Interviewer: The target is the HicA protein from Thermodesulfobacteriota: MLALNSRQRKTLERIYAEPTRSDVTWPEVRALLEACGASVKEGRGSRVRIGLGAFMLNMHTPHPQKEMKKYMVELAREFLAKIGVGPERE

The starting binder is a nanobody, numbered sequentially along its chain: EVQLLESGGGEVQPGGSLRLSCAASGFTFSTSYMSWYRQAPGKQREWVSTITPRGGTYYAESVKGRFTISRDNAKNTLYLQMSSLRAEDTAVYYCAKVTNEGKGGRLIINFYWGQGTLVTVKP

Computed backbone of the complex, before any changes:
């Protein structure tokens, strides 16, 4: 019953793609995380804190470009896997 | 009701290997996200590894290259093959099922835990 739109589901697929993509952007990952109910709090500089229940991820977002470095995508992927959110259905 | 029962813990020498098993029942195993967590004495429970329904695997940095998570959907069993064990791997290891449910426009995350199995890496 998670209400992801088709764009967000495509973003989810791209986050999980192997090899890790270099064209995934922070705005689309943020939109997906917020659609999952995560809080996304921006701090000083490029720092962000992502929270959902007991799960937290602190990371840096890209600047000045929108594209995330591959390791940032991998951190997001790991976070989503821990909470059971992926392109595979339950 | 969800039931998870870990086995395979024990004492090993540094550099040794162990295979943990987790027998699962009370839910559809083949479509579930399954994880291993561990808790060392006096420390918080920490994530070790997750396997997706279709076999995608993810590992904490501290165990990459040494631990392998796997599943046998026909036997409803989750595994953790541990090798190159170190003193810092000493902990109670827990099998975990993570679920999510969309409710009121947000995701509710639930964990179900086994009783744990103790792994001790001796000098």

Where does it sit?

Designer: Structures and outcomes here are all computed predictions, with nothing measured. The binder's CDR1, CDR2 and framework cover the target's C-terminal helix and tail, from R77 to E90. CDR3 reaches a hydrophobic patch around target C36, L52, F55 and I83.

Interviewer: What does L107I do to the interaction?

Designer: It is predicted to tighten it. In CDR3, leucine touches target C36 and L52, whereas isoleucine nestles among L4, Q8, A35, C36 and V85. Its backbone hydrogen bond moves from target C36 to A35. Branching nearer the backbone seems to suit this hollow. The variant becomes the parent, the design the next round builds on.

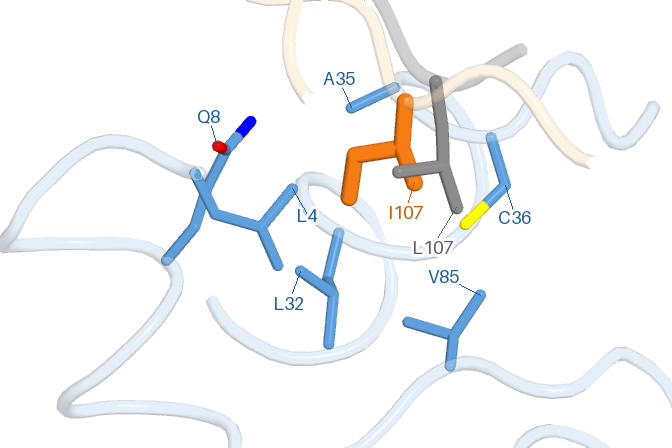
L107I, with the old side chain in gray overlaid on the new pose, the new one in orange, and target L4, Q8, A35, C36 and V85 in blue. Only one of the repeated predictions is pictured each time, with dashes for its possible hydrogen bonds; the text goes by what most predictions agree on, which may be fewer bonds.

Interviewer: I only have budget for improvements. Does V98I/E101I qualify?

Designer: It qualifies; predicted binding goes up, and this is the new parent. Binder position 98 still rests on target I83 and G84. Binder E101 only grazes target L2 and L4, while I101 settles against L2, and binder G102 gains a backbone hydrogen bond with target A3. Extra hydrophobic surface may help, but neither replacement can be credited alone.

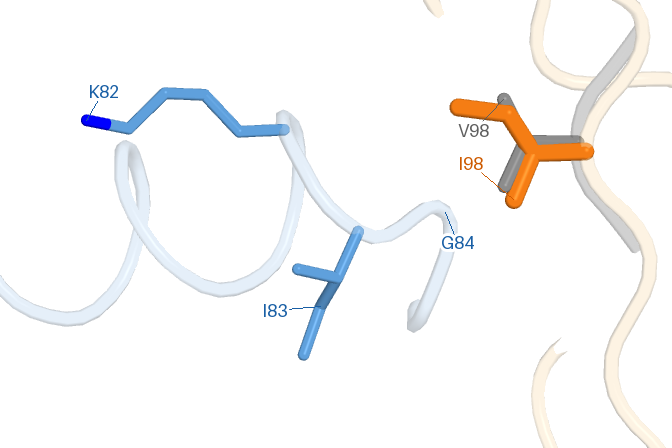
V98I beside target K82, I83 and G84.

Interviewer: How would you describe the impact of K103I?

Designer: Negligible, by the prediction. Lysine brushes target M1 and isoleucine leans on L2, but that contact apparently adds little. The parent stays.

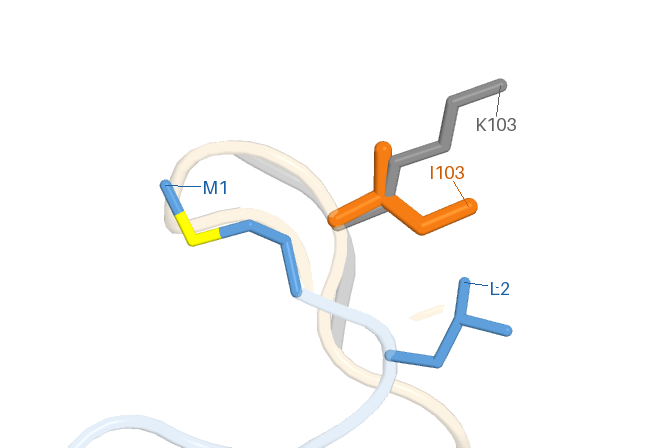
K103I beside target M1 and L2.

Interviewer: Would you keep I107L or drop it?

Designer: Drop it; modelled binding suffers badly. Leucine retains target L4, C36 and the backbone bond to A35, but gives up packing against Q8, A35 and V85. Binder G102 also loses its bond to target A3. The side chains are isomers, so shape probably matters.

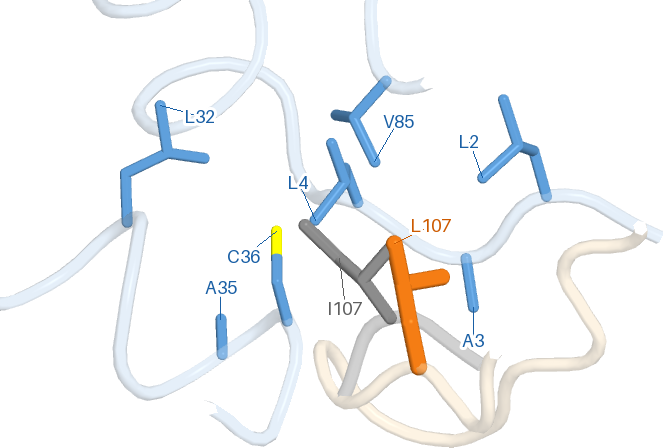
I107L among target L4, A35, C36 and V85.

Interviewer: Does G105M/R106D weaken or strengthen binding?

Designer: It weakens predicted binding greatly. In the parent, the G105 backbone hydrogen-bonds to target Q8, and R106 skims target A35. The variant cannot be placed reliably, so its contacts are unknown and I can't apportion blame.

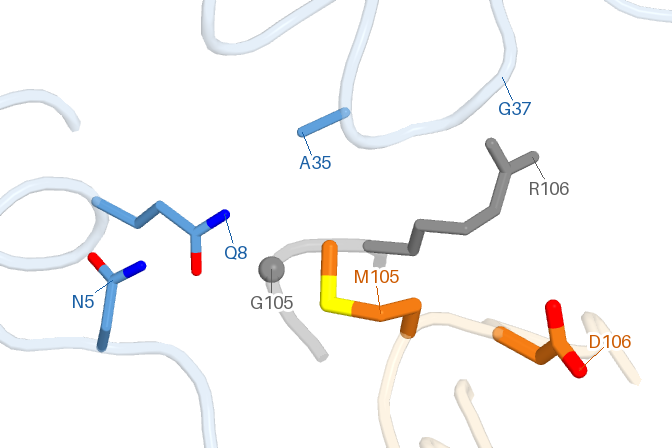
G105M/R106D overlaid on the parent's pose, near target N5, Q8, A35 and G37.

Interviewer: What does G105N do to the interaction?

Designer: It is expected to loosen it sharply. Asparagine loses glycine's bond to target Q8 and scarcely reaches A35. Binder G102's bond to target A3 and binder R54's salt bridge to target E88 also go, despite new contacts elsewhere. The loop may need a turn that glycine makes most easily.

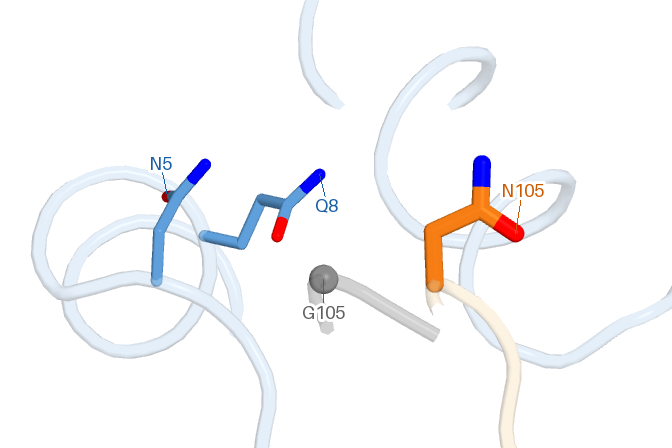
G105N near target N5 and Q8.

Interviewer: Does T31Y earn a place in my budget?

Designer: It doesn't; computed binding is flat. In CDR1, threonine lightly touches target R89 and E90, and tyrosine lies against E90. The tip of the target's tail may be too mobile to reward that.

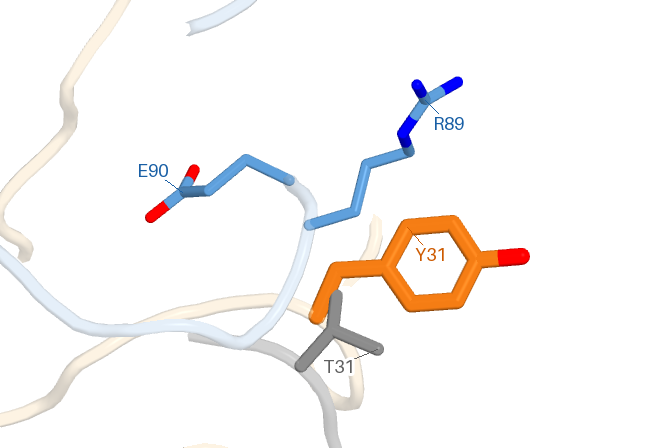
T31Y beside target R89 and E90.

Interviewer: What is the impact of G102I/F111W?

Designer: Strongly negative, the prediction says. Isoleucine touches target L2 and A3 but lacks glycine's backbone bonds to them. Tryptophan keeps phenylalanine's contact with target F55 and adds I83. Binder G105 also loses target Q8. I suspect a disturbed loop, though this round doesn't separate the replacements.

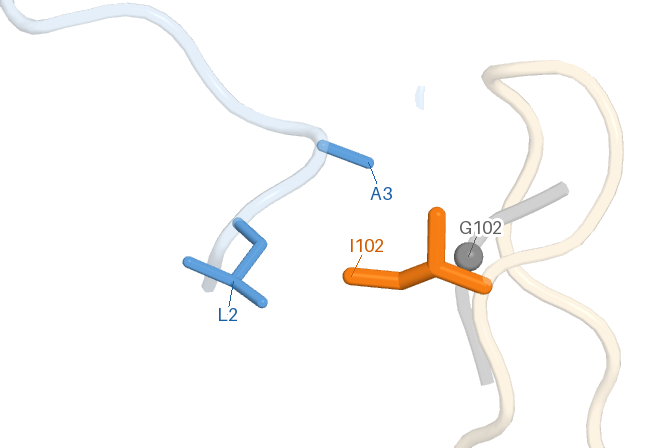
G102I near target L2 and A3, with the parent overlaid on the new pose.

Interviewer: Keep or drop I107Y?

Designer: Drop it; predicted binding falls steeply. Tyrosine trades isoleucine's hollow around target A35 and C36 for contact with L2. The pose shifts, and binder G102 and G105 lose their bonds to target A3 and Q8. The ring is probably too bulky.

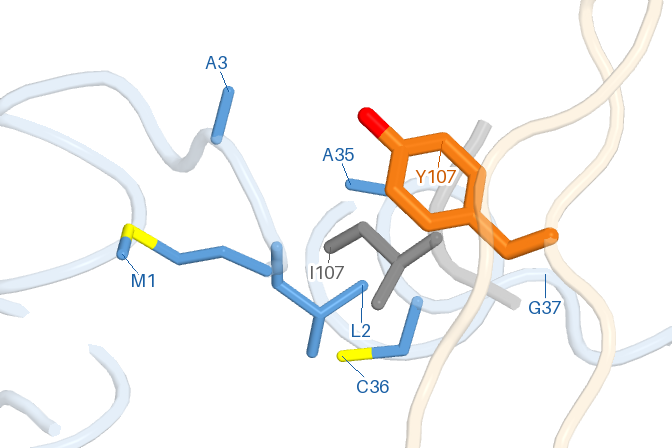
I107Y near target L2, A35 and C36, with the parent overlaid on the new pose.

Interviewer: Does G102P weaken or strengthen binding?

Designer: It weakens it greatly in the model. Glycine's backbone bonds with target L2 and A3 give way to simple contact with A3, and binder G105 lets go of target Q8. Proline has no amide hydrogen and restricts the backbone, either of which could spoil that pairing.

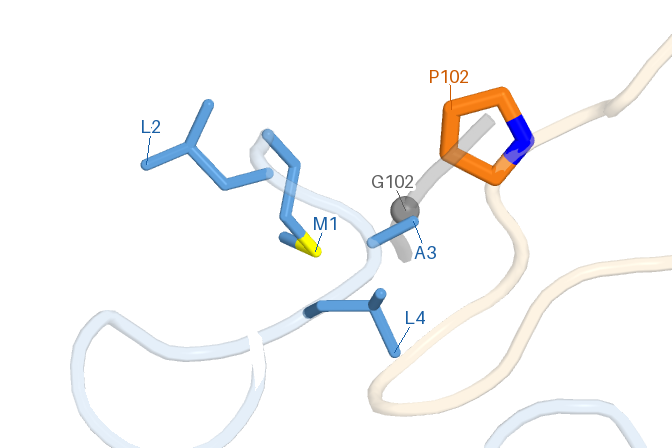
G102P beside target M1, L2, A3 and L4.

Interviewer: Say what I109T does to the interaction.

Designer: It is predicted to loosen it severely. Isoleucine sits against target C36, I83 and V85, while the threonine variant has no dependable pose. A smaller, polar side chain probably covers this hydrophobic patch poorly.

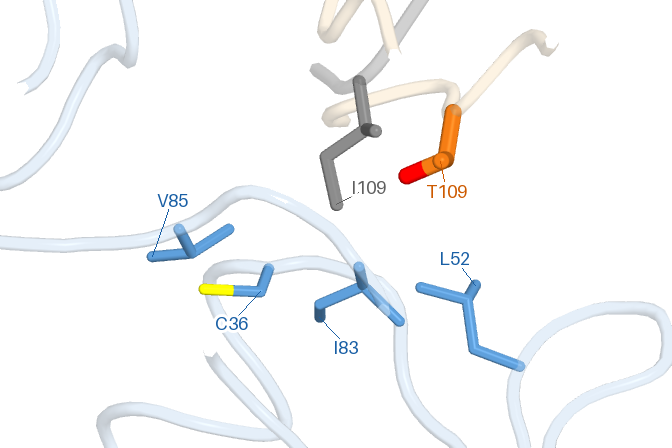
I109T with target C36, L52, I83 and V85.

Interviewer: Does G105R qualify for the budget?

Designer: It doesn't; computed binding goes far down. Glycine's bond to target Q8 disappears, and arginine finds no lasting partner. Binder G102 loses its bond to target A3, and binder I107 loses target L4. As with asparagine, a side chain here seems to unsettle the loop.

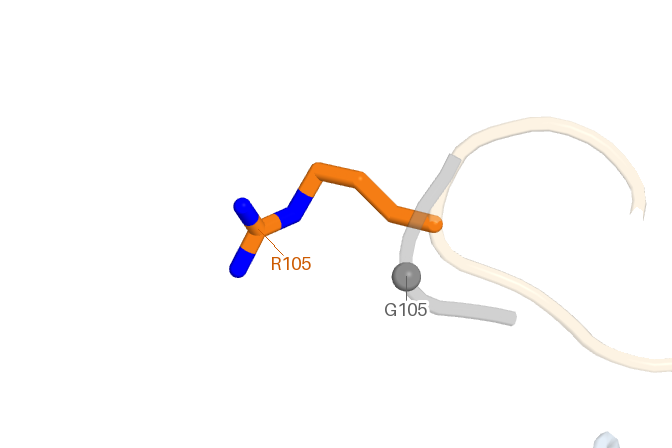
G105R, with the parent overlaid on the new pose and no target residue close enough to draw.

Interviewer: How would you describe the impact of N100M?

Designer: Very negative, as modelled. Asparagine hydrogen-bonds to the backbone of target G84 and to E90. Methionine's side chain cannot replace those bonds, which may be why no trustworthy pose emerges.

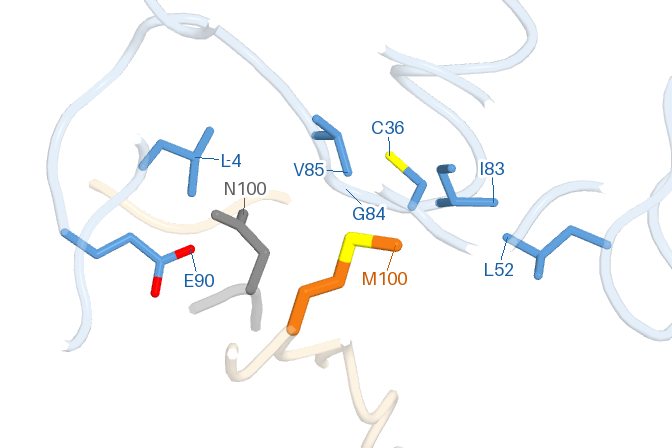
N100M overlaid on the parent's pose, near target I83, G84, V85 and E90.

Interviewer: Would you keep F29I or drop it?

Designer: Keep it; predicted binding improves, making this the parent. Neither side chain at this CDR1 position is in sustained contact with the target, so the contacts don't explain the gain.

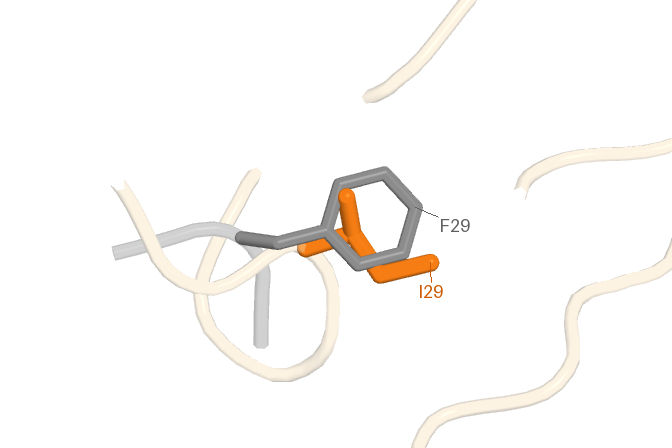
F29I, with no target residue close enough to draw.

Interviewer: On this parent, does I107L weaken or strengthen binding?

Designer: It weakens modelled binding. Isoleucine contacts target L4, Q8, A35 and C36, whereas leucine meets L2 and C36 and moves its backbone bond from A35 to C36. Binder Y37 also loses target F55. Isoleucine again appears the closer fit.

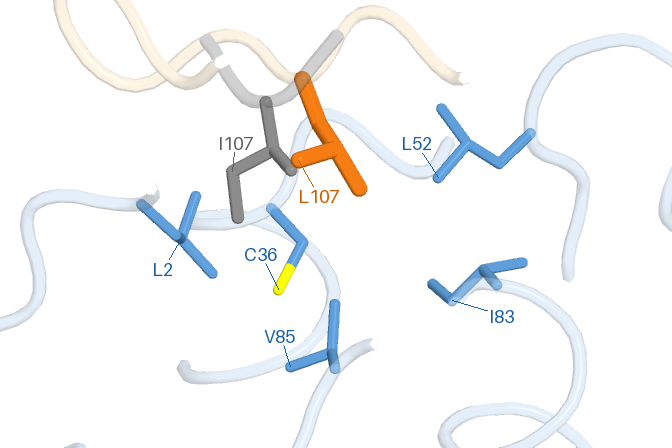
I107L near target L2, C36 and L52, with the parent overlaid on the new pose.

Interviewer: And what does I107Y do on this parent?

Designer: It is expected to loosen the interaction drastically. Isoleucine has a defined seat by target A35 and C36, but with tyrosine the binder's placement is uncertain. That is consistent with a hollow too small for the ring.

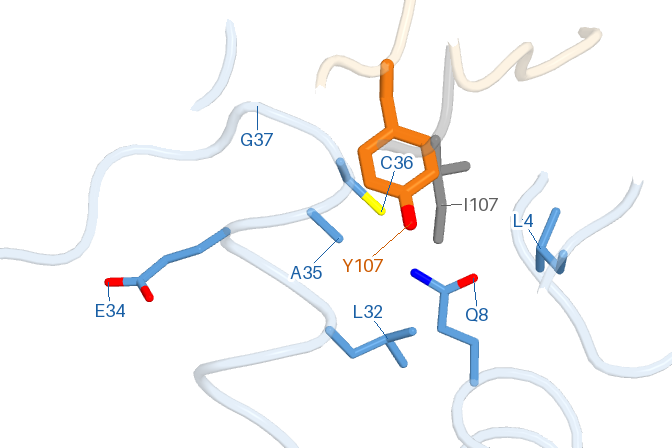
I107Y overlaid on the parent's pose, near target L4, Q8, A35 and C36.

Interviewer: Does I101Y/G102L make the budget?

Designer: It doesn't; predicted binding goes down. Binder I101 grazes target L2 and L4, while tyrosine holds nothing consistently. Leucine touches target L2 but forfeits glycine's backbone bond to it. That loss may matter, though either replacement could be responsible.

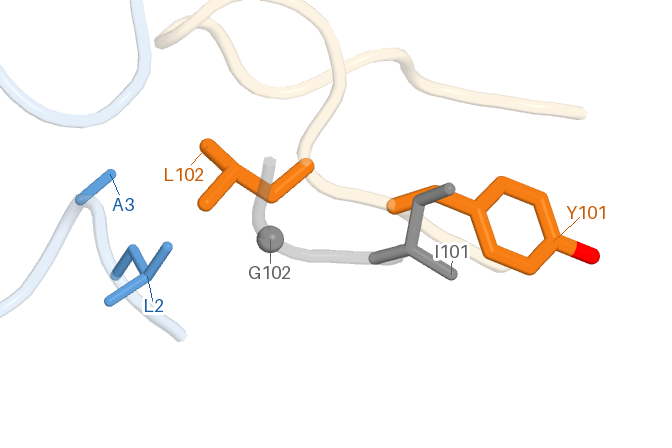
I101Y/G102L near target L2 and A3, with the parent overlaid on the new pose.

Interviewer: Which design comes out best?

Designer: F29I/V98I/E101I/L107I, which has a confidently modelled interface and is predicted to bind far better than the start: EVQLLESGGGEVQPGGSLRLSCAASGFTISTSYMSWYRQAPGKQREWVSTITPRGGTYYAESVKGRFTISRDNAKNTLYLQMSSLRAEDTAVYYCAKITNIGKGGRIIINFYWGQGTLVTVKP

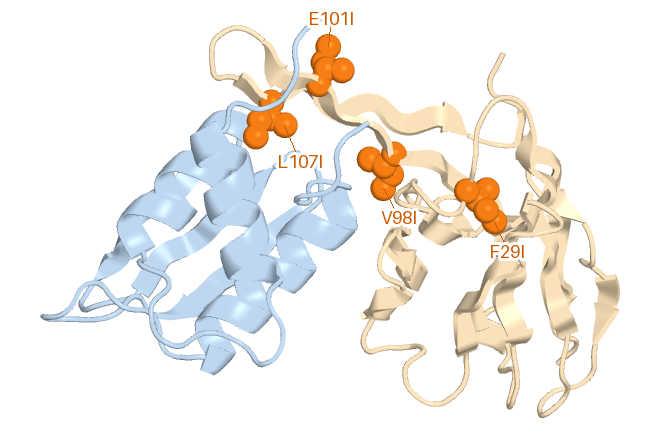
The final complex, with the target in pale blue, the binder in pale orange and the changed side chains as orange spheres.

Interviewer: So what does this target want from a binder?

Designer: The predictions favor a CDR3 with closely fitting aliphatic side chains. That means isoleucine at 107 against target L4, Q8, A35 and C36, and at 109 against target C36, I83 and V85. Binder I98 and I101 are favored as a pair, and I29 helps for reasons unknown.

They also favor keeping the loop's hydrogen bonds: binder N100 to the backbone of target G84, and the backbones of binder G102 and G105 to target L2 and Q8. Elsewhere, binder Y33 and R54 hold target E88 through a hydrogen bond and a salt bridge, while aromatic Y37, W47 and Y58 cover target F55 and the C-terminal helix, though no replacement tests those positions.

Added contact from binder 31 or 103 to the target's chain ends brings no predicted gain. The predictions argue against leucine or tyrosine at binder 107, threonine at 109 and methionine at 100, and they disfavor every variant tried that replaces glycine at 102 or 105.